User: The target is a Clostridium RNA polymerase sigma-70 factor of the ECF subfamily: MINDENLVSELKKHNKDALAYLIKKYGNILMKVSYSVLEDKETSMECVNDAFLRIWDNIDSFKGENGKFTTWIIVITRRIAIDEFRKNSKKNSNLPLEEAITKSSLDNIETQIEDKEFKDKILEEINSMEPINREIFLRRFFLDQTIKDIATSMNLTVSTISNRILRGKKKLGVLFREEVI
The starting design is a 64-residue minibinder: ERIKQVIELAKQFMSPDELEAFKKFLANGGEVEGDEELADLLFQAYFALALVVAKNNDDDDDSQ

Co-folded model of the target and the binder:
Amino acid sequence: MINDENLVSELKKHNKDALAYLIKKYGNILMKVSYSVLEDKETSMECVNDAFLRIWDNIDSFKGENGKFTTWIIVITRRIAIDEFRKNSKKNSNLPLEEAITKSSLDNIETQIEDKEFKDKILEEINSMEPINREIFLRRFFLDQTIKDIATSMNLTVSTISNRILRGKKKLGVLFREEVI
Amino acid sequence: ERIKQVIELAKQFMSPDELEAFKKFLANGGEVEGDEELADLLFQAYFALALVVAKNNDDDDDSQ
Repeated sequence: MINDENLVSELKKHNKDALAYLIKKYGNILMKVSYSVLEDKETSMECVNDAFLRIWDNIDSFKGENGKFTTWIIVITRRIAIDEFRKNSKKNSNLPLEEAITKSSLDNIETQIEDKEFKDKILEEINSMEPINREIFLRRFFLDQTIKDIATSMNLTVSTISNRILRGKKKLGVLFREEVI
Repeated sequence: ERIKQVIELAKQFMSPDELEAFKKFLANGGEVEGDEELADLLFQAYFALALVVAKNNDDDDDSQ
């Protein structure tokens, strides 16, 4: 019988009942995660199916404690969704430059944060950052670009990107502590 | 406010151990002692869930 306590171990045995349990338990949240990126039901469903297959194929490499499993599958799903978003943008346009698409995506995210009835001080703090720091942070955490790719795209050093991310995290950390307490 | 909504969403699918680690991450200001890679994962998870919460708030009036 598959339950929350044995799910990971039964997935590692490639038990089909564990896959069915995984899909039933997490399908809705992964669909919501994918949809928040893709905003299209059909491509989001394909993304979630791909995520479950990737989890199934790679569960043996999951070395984390049980407390990390849900985080792991959310990040996998979001990565697949972002990759599909980039492919769909490129496929549907004759744009000669991938970076132009990236900049348009950054502008859209900034507008969403500014226009919002969001009562989220974390997102507001991101939008109040100095422009160079805000772009680095959005590329890293909203577009999931690596530090190396950000450095190349912005013509800055890896050390500069790392240091500015660290400072931004510390600023957000103050807000996390205030809101959780 | 959004942090509390994100935590409520996470309660629906995170194990008690994982939820506690997520809450500690937030209470520690986005840090995980000795595991910066987990801290980055939890940052990404937070933002993914925050956008889900934002979409849910927009769609609550459409439900019926």
Where do they meet?

Model: The site is mostly helical. Binder helix 3 runs across target T71, V75, F141 and F142, while helices 1 and 2 reach target I29, T70 and F176. All structures and outcomes here are computed predictions, not measurements.

User: The first step swaps E to L at binder position 18. Does that weaken or strengthen the grip?

Model: It weakens the predicted grip. E18, in helix 2, hydrogen bonds to the backbone and side chain of target T70. Leucine still touches target G67 and T70 but cannot make those bonds, the likely cost. The start remains the incumbent, the best design so far.

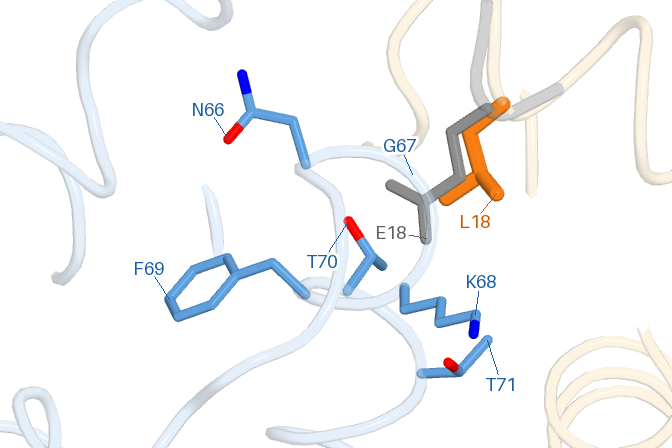
E to L at position 18 near target G67 and T70, with the old side chain gray, the new orange and target residues blue. In every panel, a dashed line is a polar contact in that particular model; the discussion ignores those that don't recur across predictions.

User: Label Q to Y at position 44 plus A to F at 48: gain, loss or neutral?

Model: A large predicted loss. In helix 3, Q44 lies against target V75, F141 and D144, and A48 grazes target I74 and R78. The variant cannot be placed reliably, so crowding by the rings is only a guess.

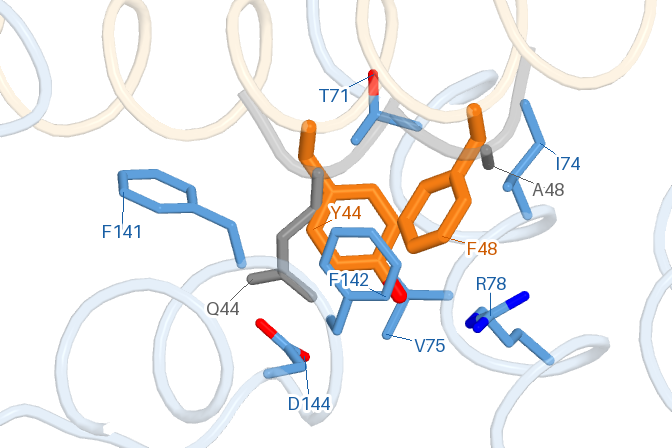
Q to Y at position 44 and A to F at 48, near target V75, R78 and F141.

User: Up, down or flat for R to I at position 2 with F to L at 13?

Model: Predicted binding goes up, making this the incumbent. In helix 1, position 2 keeps target D120 but loses F118. L13 gives up target I74, stays against Y26 and I29, and gains hydrogen bonds from its backbone to Y26 and T70. Those may help, though neither swap is tested alone.

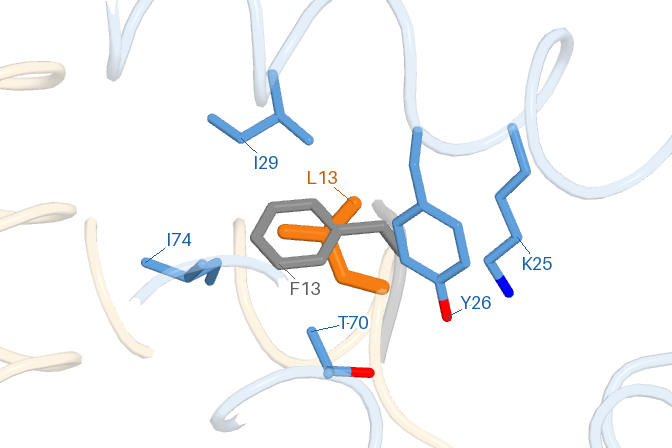
F to L at position 13, near target Y26, I29 and T70.

User: Is L to Y at position 13 likely to gain or lose affinity?

Model: It is predicted to gain, and Y13 is carried forward. Tyrosine keeps the same backbone bonds and the same packing against target Y26 and I29, so its contacts leave the improvement unexplained.

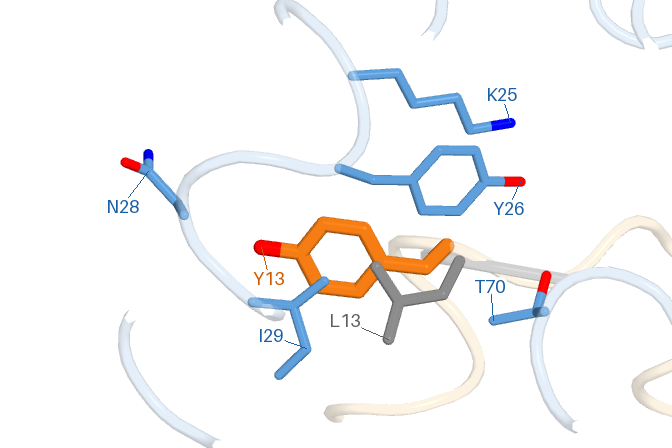
L to Y at position 13, near target Y26, I29 and T70.

User: After L to V at position 26 and L to H at 42, is binding more or less avid?

Model: Less avid, as modelled. L26 in helix 2 rests on target F176 and V180, which the shorter valine scarcely reaches. In helix 3, H42 touches target T71 as leucine does. Lost hydrophobic packing is plausible, but either swap could be responsible.

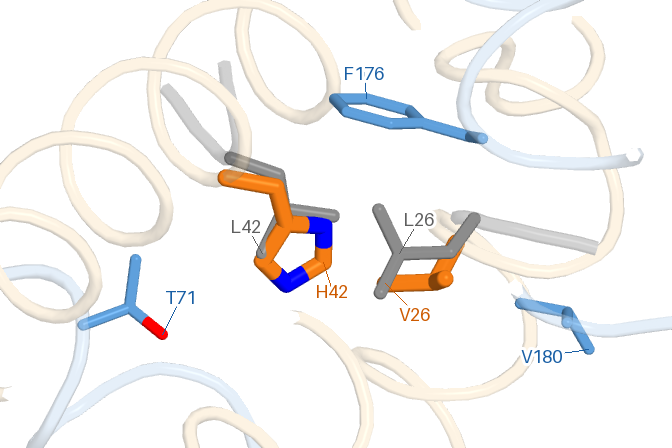
L to V at position 26 and L to H at 42, near target T71, F176 and V180.

User: Does L to Y at position 41 tighten or loosen the grip?

Model: It loosens the predicted grip. Both side chains reach from helix 3 to target T71 and V75, so the contacts offer no clear cause.

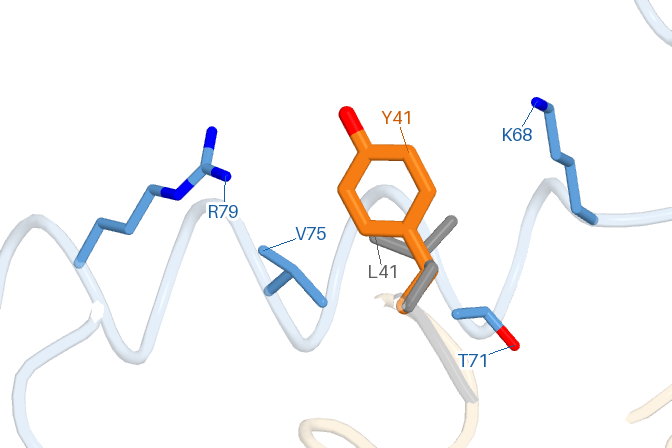
L to Y at position 41, near target T71 and V75.

User: Gain, loss or neutral for M to L at position 14?

Model: A large computed loss. This loop residue still touches target T70, but binder Y13 loses its backbone bond to T70, and binder E18 loses its contact with target K68 and its bond to the T71 backbone. Branched leucine may unsettle that network where flexible methionine fits.

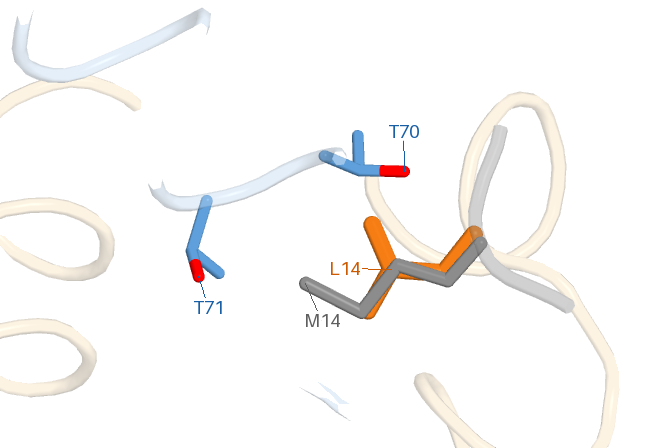
M to L at position 14, near target T70 and T71.

User: Does E to L at position 18 with L to F at 26 send binding up, down or nowhere?

Model: Far down, in the prediction. The incumbent's E18 hydrogen bonds to the backbone of target F69, T70 and T71 and to both threonine side chains, while its L26 covers target F176 and V180. No trustworthy placement emerges for the variant. Losing the carboxylate probably hurts, as in the first step, but the share due to F26 is unknown.

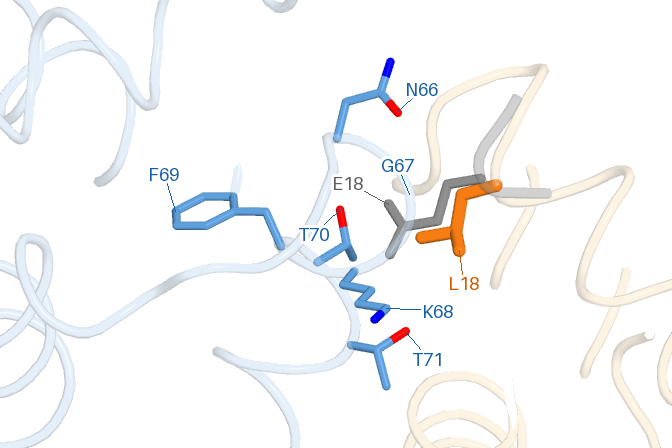
E to L at position 18, near target F69, T70 and T71.

User: Assess A to G at position 45 with V to N at 52: is affinity gained or lost?

Model: A large loss is expected. In helix 3, A45 sits against target T71, which glycine hardly reaches. V52 touches target K32 and V33, whereas asparagine keeps only K32. Both swaps remove nonpolar contact, and glycine may also loosen the helix.

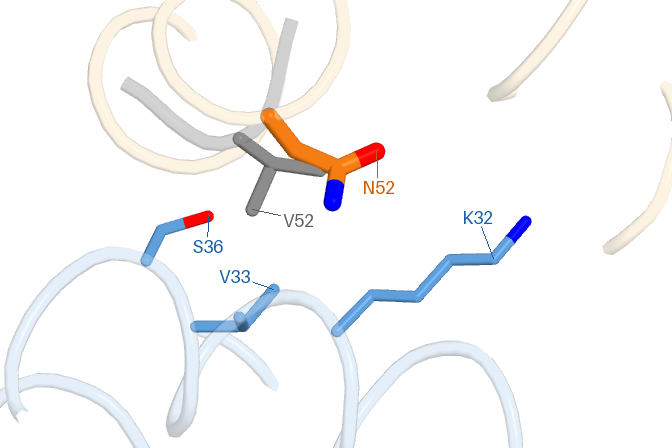
V to N at position 52, near target K32 and V33.

User: Is binding more or less avid after F to I at position 47?

Model: Apparently neither: predicted binding is about the same, and the incumbent stays. F47 in helix 3 contacts target I126, F137, F141 and F142, while isoleucine contacts L123 and F142. Binder Y46 gains a hydrogen bond to target D120 and packing against I122, which may compensate.

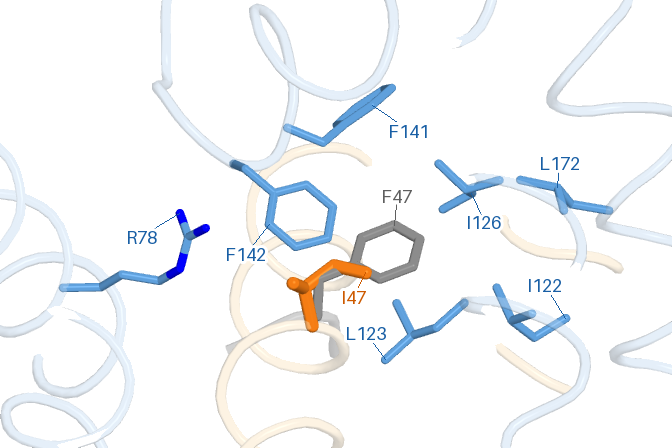
F to I at position 47, near target L123, F141 and F142.

User: Do K to N at position 4 and D to V at 58 weaken or strengthen the grip?

Model: Neither, the modelled grip is essentially unchanged, and the swaps are dropped. Position 4 in helix 1 only skims target E179 either way. In helix 3, D58 has no steady partner, and valine picks up target E114 without evident benefit.

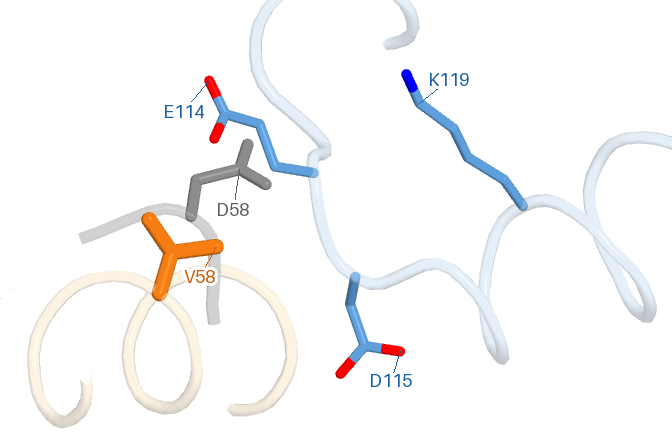
D to V at position 58, near target E114 and D115.

User: How would you label Y to F at position 13 with F to M at 43?

Model: A large predicted loss. F13 adds contact with target T70 and I74 but lacks the backbone bonds to Y26 and T70, and binder E18 loses its bonds to target T71. In helix 3, M43 keeps target F141 and F176 but loses K169. The disrupted bonds are a plausible cause, though the swaps are not separated.

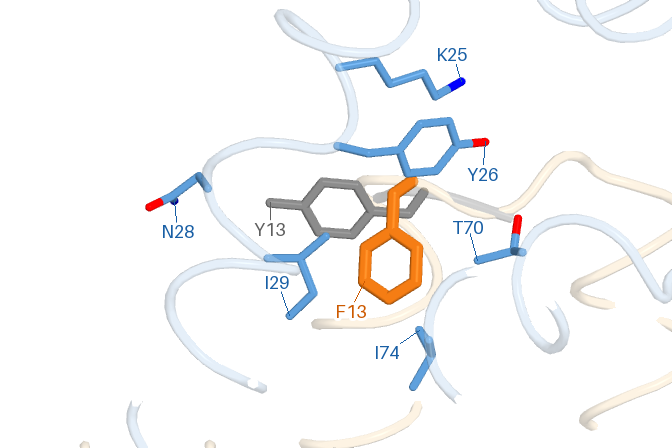
Y to F at position 13, near target Y26, T70 and I74.

User: Up, down or flat for L to A at position 26 with N to F at 56?

Model: Down, as computed. Alanine leaves target V180 and only brushes F176. N56 hardly meets target K32, whereas phenylalanine lies against K32 and Y35. As with valine, shortening position 26 may cost useful packing.

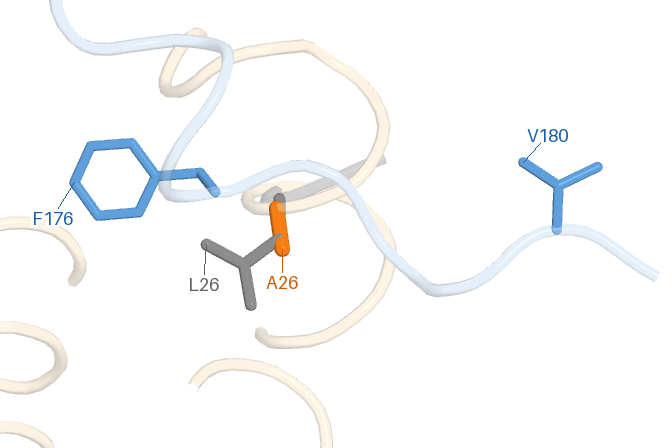
L to A at position 26, near target F176 and V180.

User: Is affinity likely to rise or fall with E to M at position 1 and L to I at 51?

Model: It is predicted to rise, giving a new incumbent. In the opening loop, E1 grazes target K119 and E179, whereas the M1 backbone bonds to target E117. Binder I2 also bonds to E117 and settles against target F118 and I122. In helix 3, position 51 trades target S36 for I113, F118 and F142, better partners for a nonpolar side chain. Either swap may contribute.

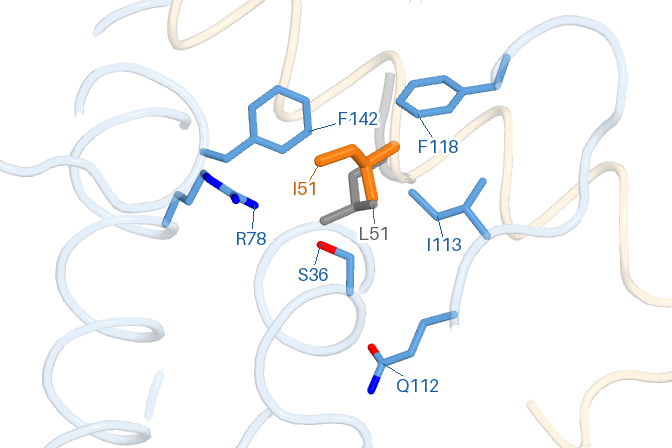
L to I at position 51, near target I113, F118 and F142.

User: After F to M at position 43 and F to I at 47, is binding more or less avid?

Model: Predicted binding looks unchanged, so the incumbent stays. M43 keeps target F141, K169 and F176, exchanging F137 for L172. I47 keeps target F141 and F142 but loses I126, F137 and L172. This hydrophobic patch seems to accept nonaromatic side chains too.

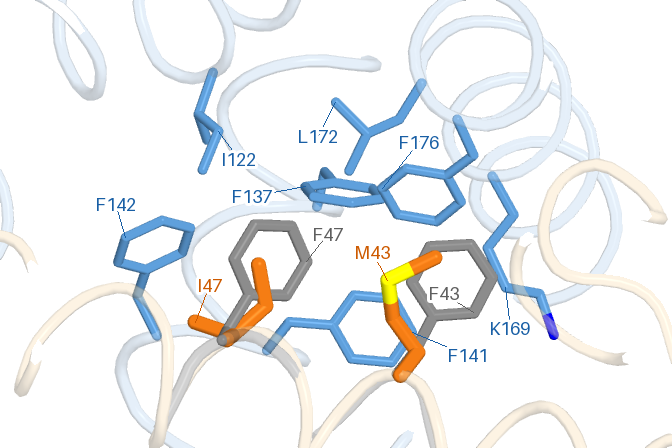
F to M at position 43 and F to I at 47, near target F141, F142 and F176.

User: Which design is best overall, and what does this target want?

Model: The best carries M1, I2, Y13 and I51, and is predicted to bind far better than the start, with a confidently modelled interface: MIIKQVIELAKQYMSPDELEAFKKFLANGGEVEGDEELADLLFQAYFALAIVVAKNNDDDDDSQ

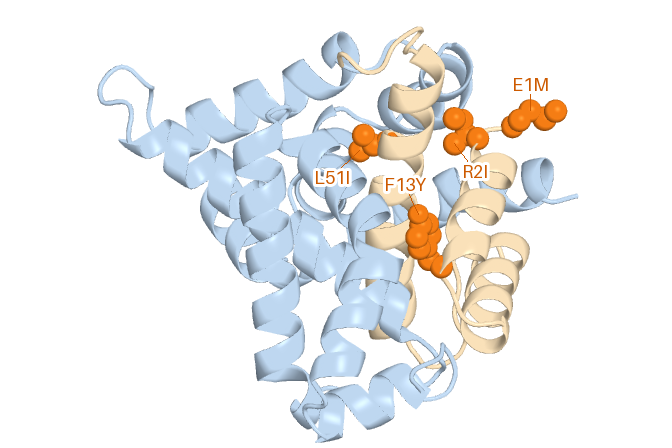
The final complex, with the target pale blue, the binder pale orange and side chains that differ from the start as orange spheres.

The predictions favor a hydrophobic face on binder helix 3: phenylalanines at 43 and 47, or methionine and isoleucine respectively, against target F141 and F142. Beside it they favor a polar anchor, binder E18 bonding to target F69 through T71, with tyrosine at 13 and methionine at 14. Binder M1 and I51 help as a pair near target E117 and F118.

They disfavor leucine at binder position 14 or 18 and tyrosine at 41. Paired swaps suggest, less certainly, keeping leucine at 26 and 42, alanine at 45 and valine at 52, and avoiding large rings at 44 and 48 together.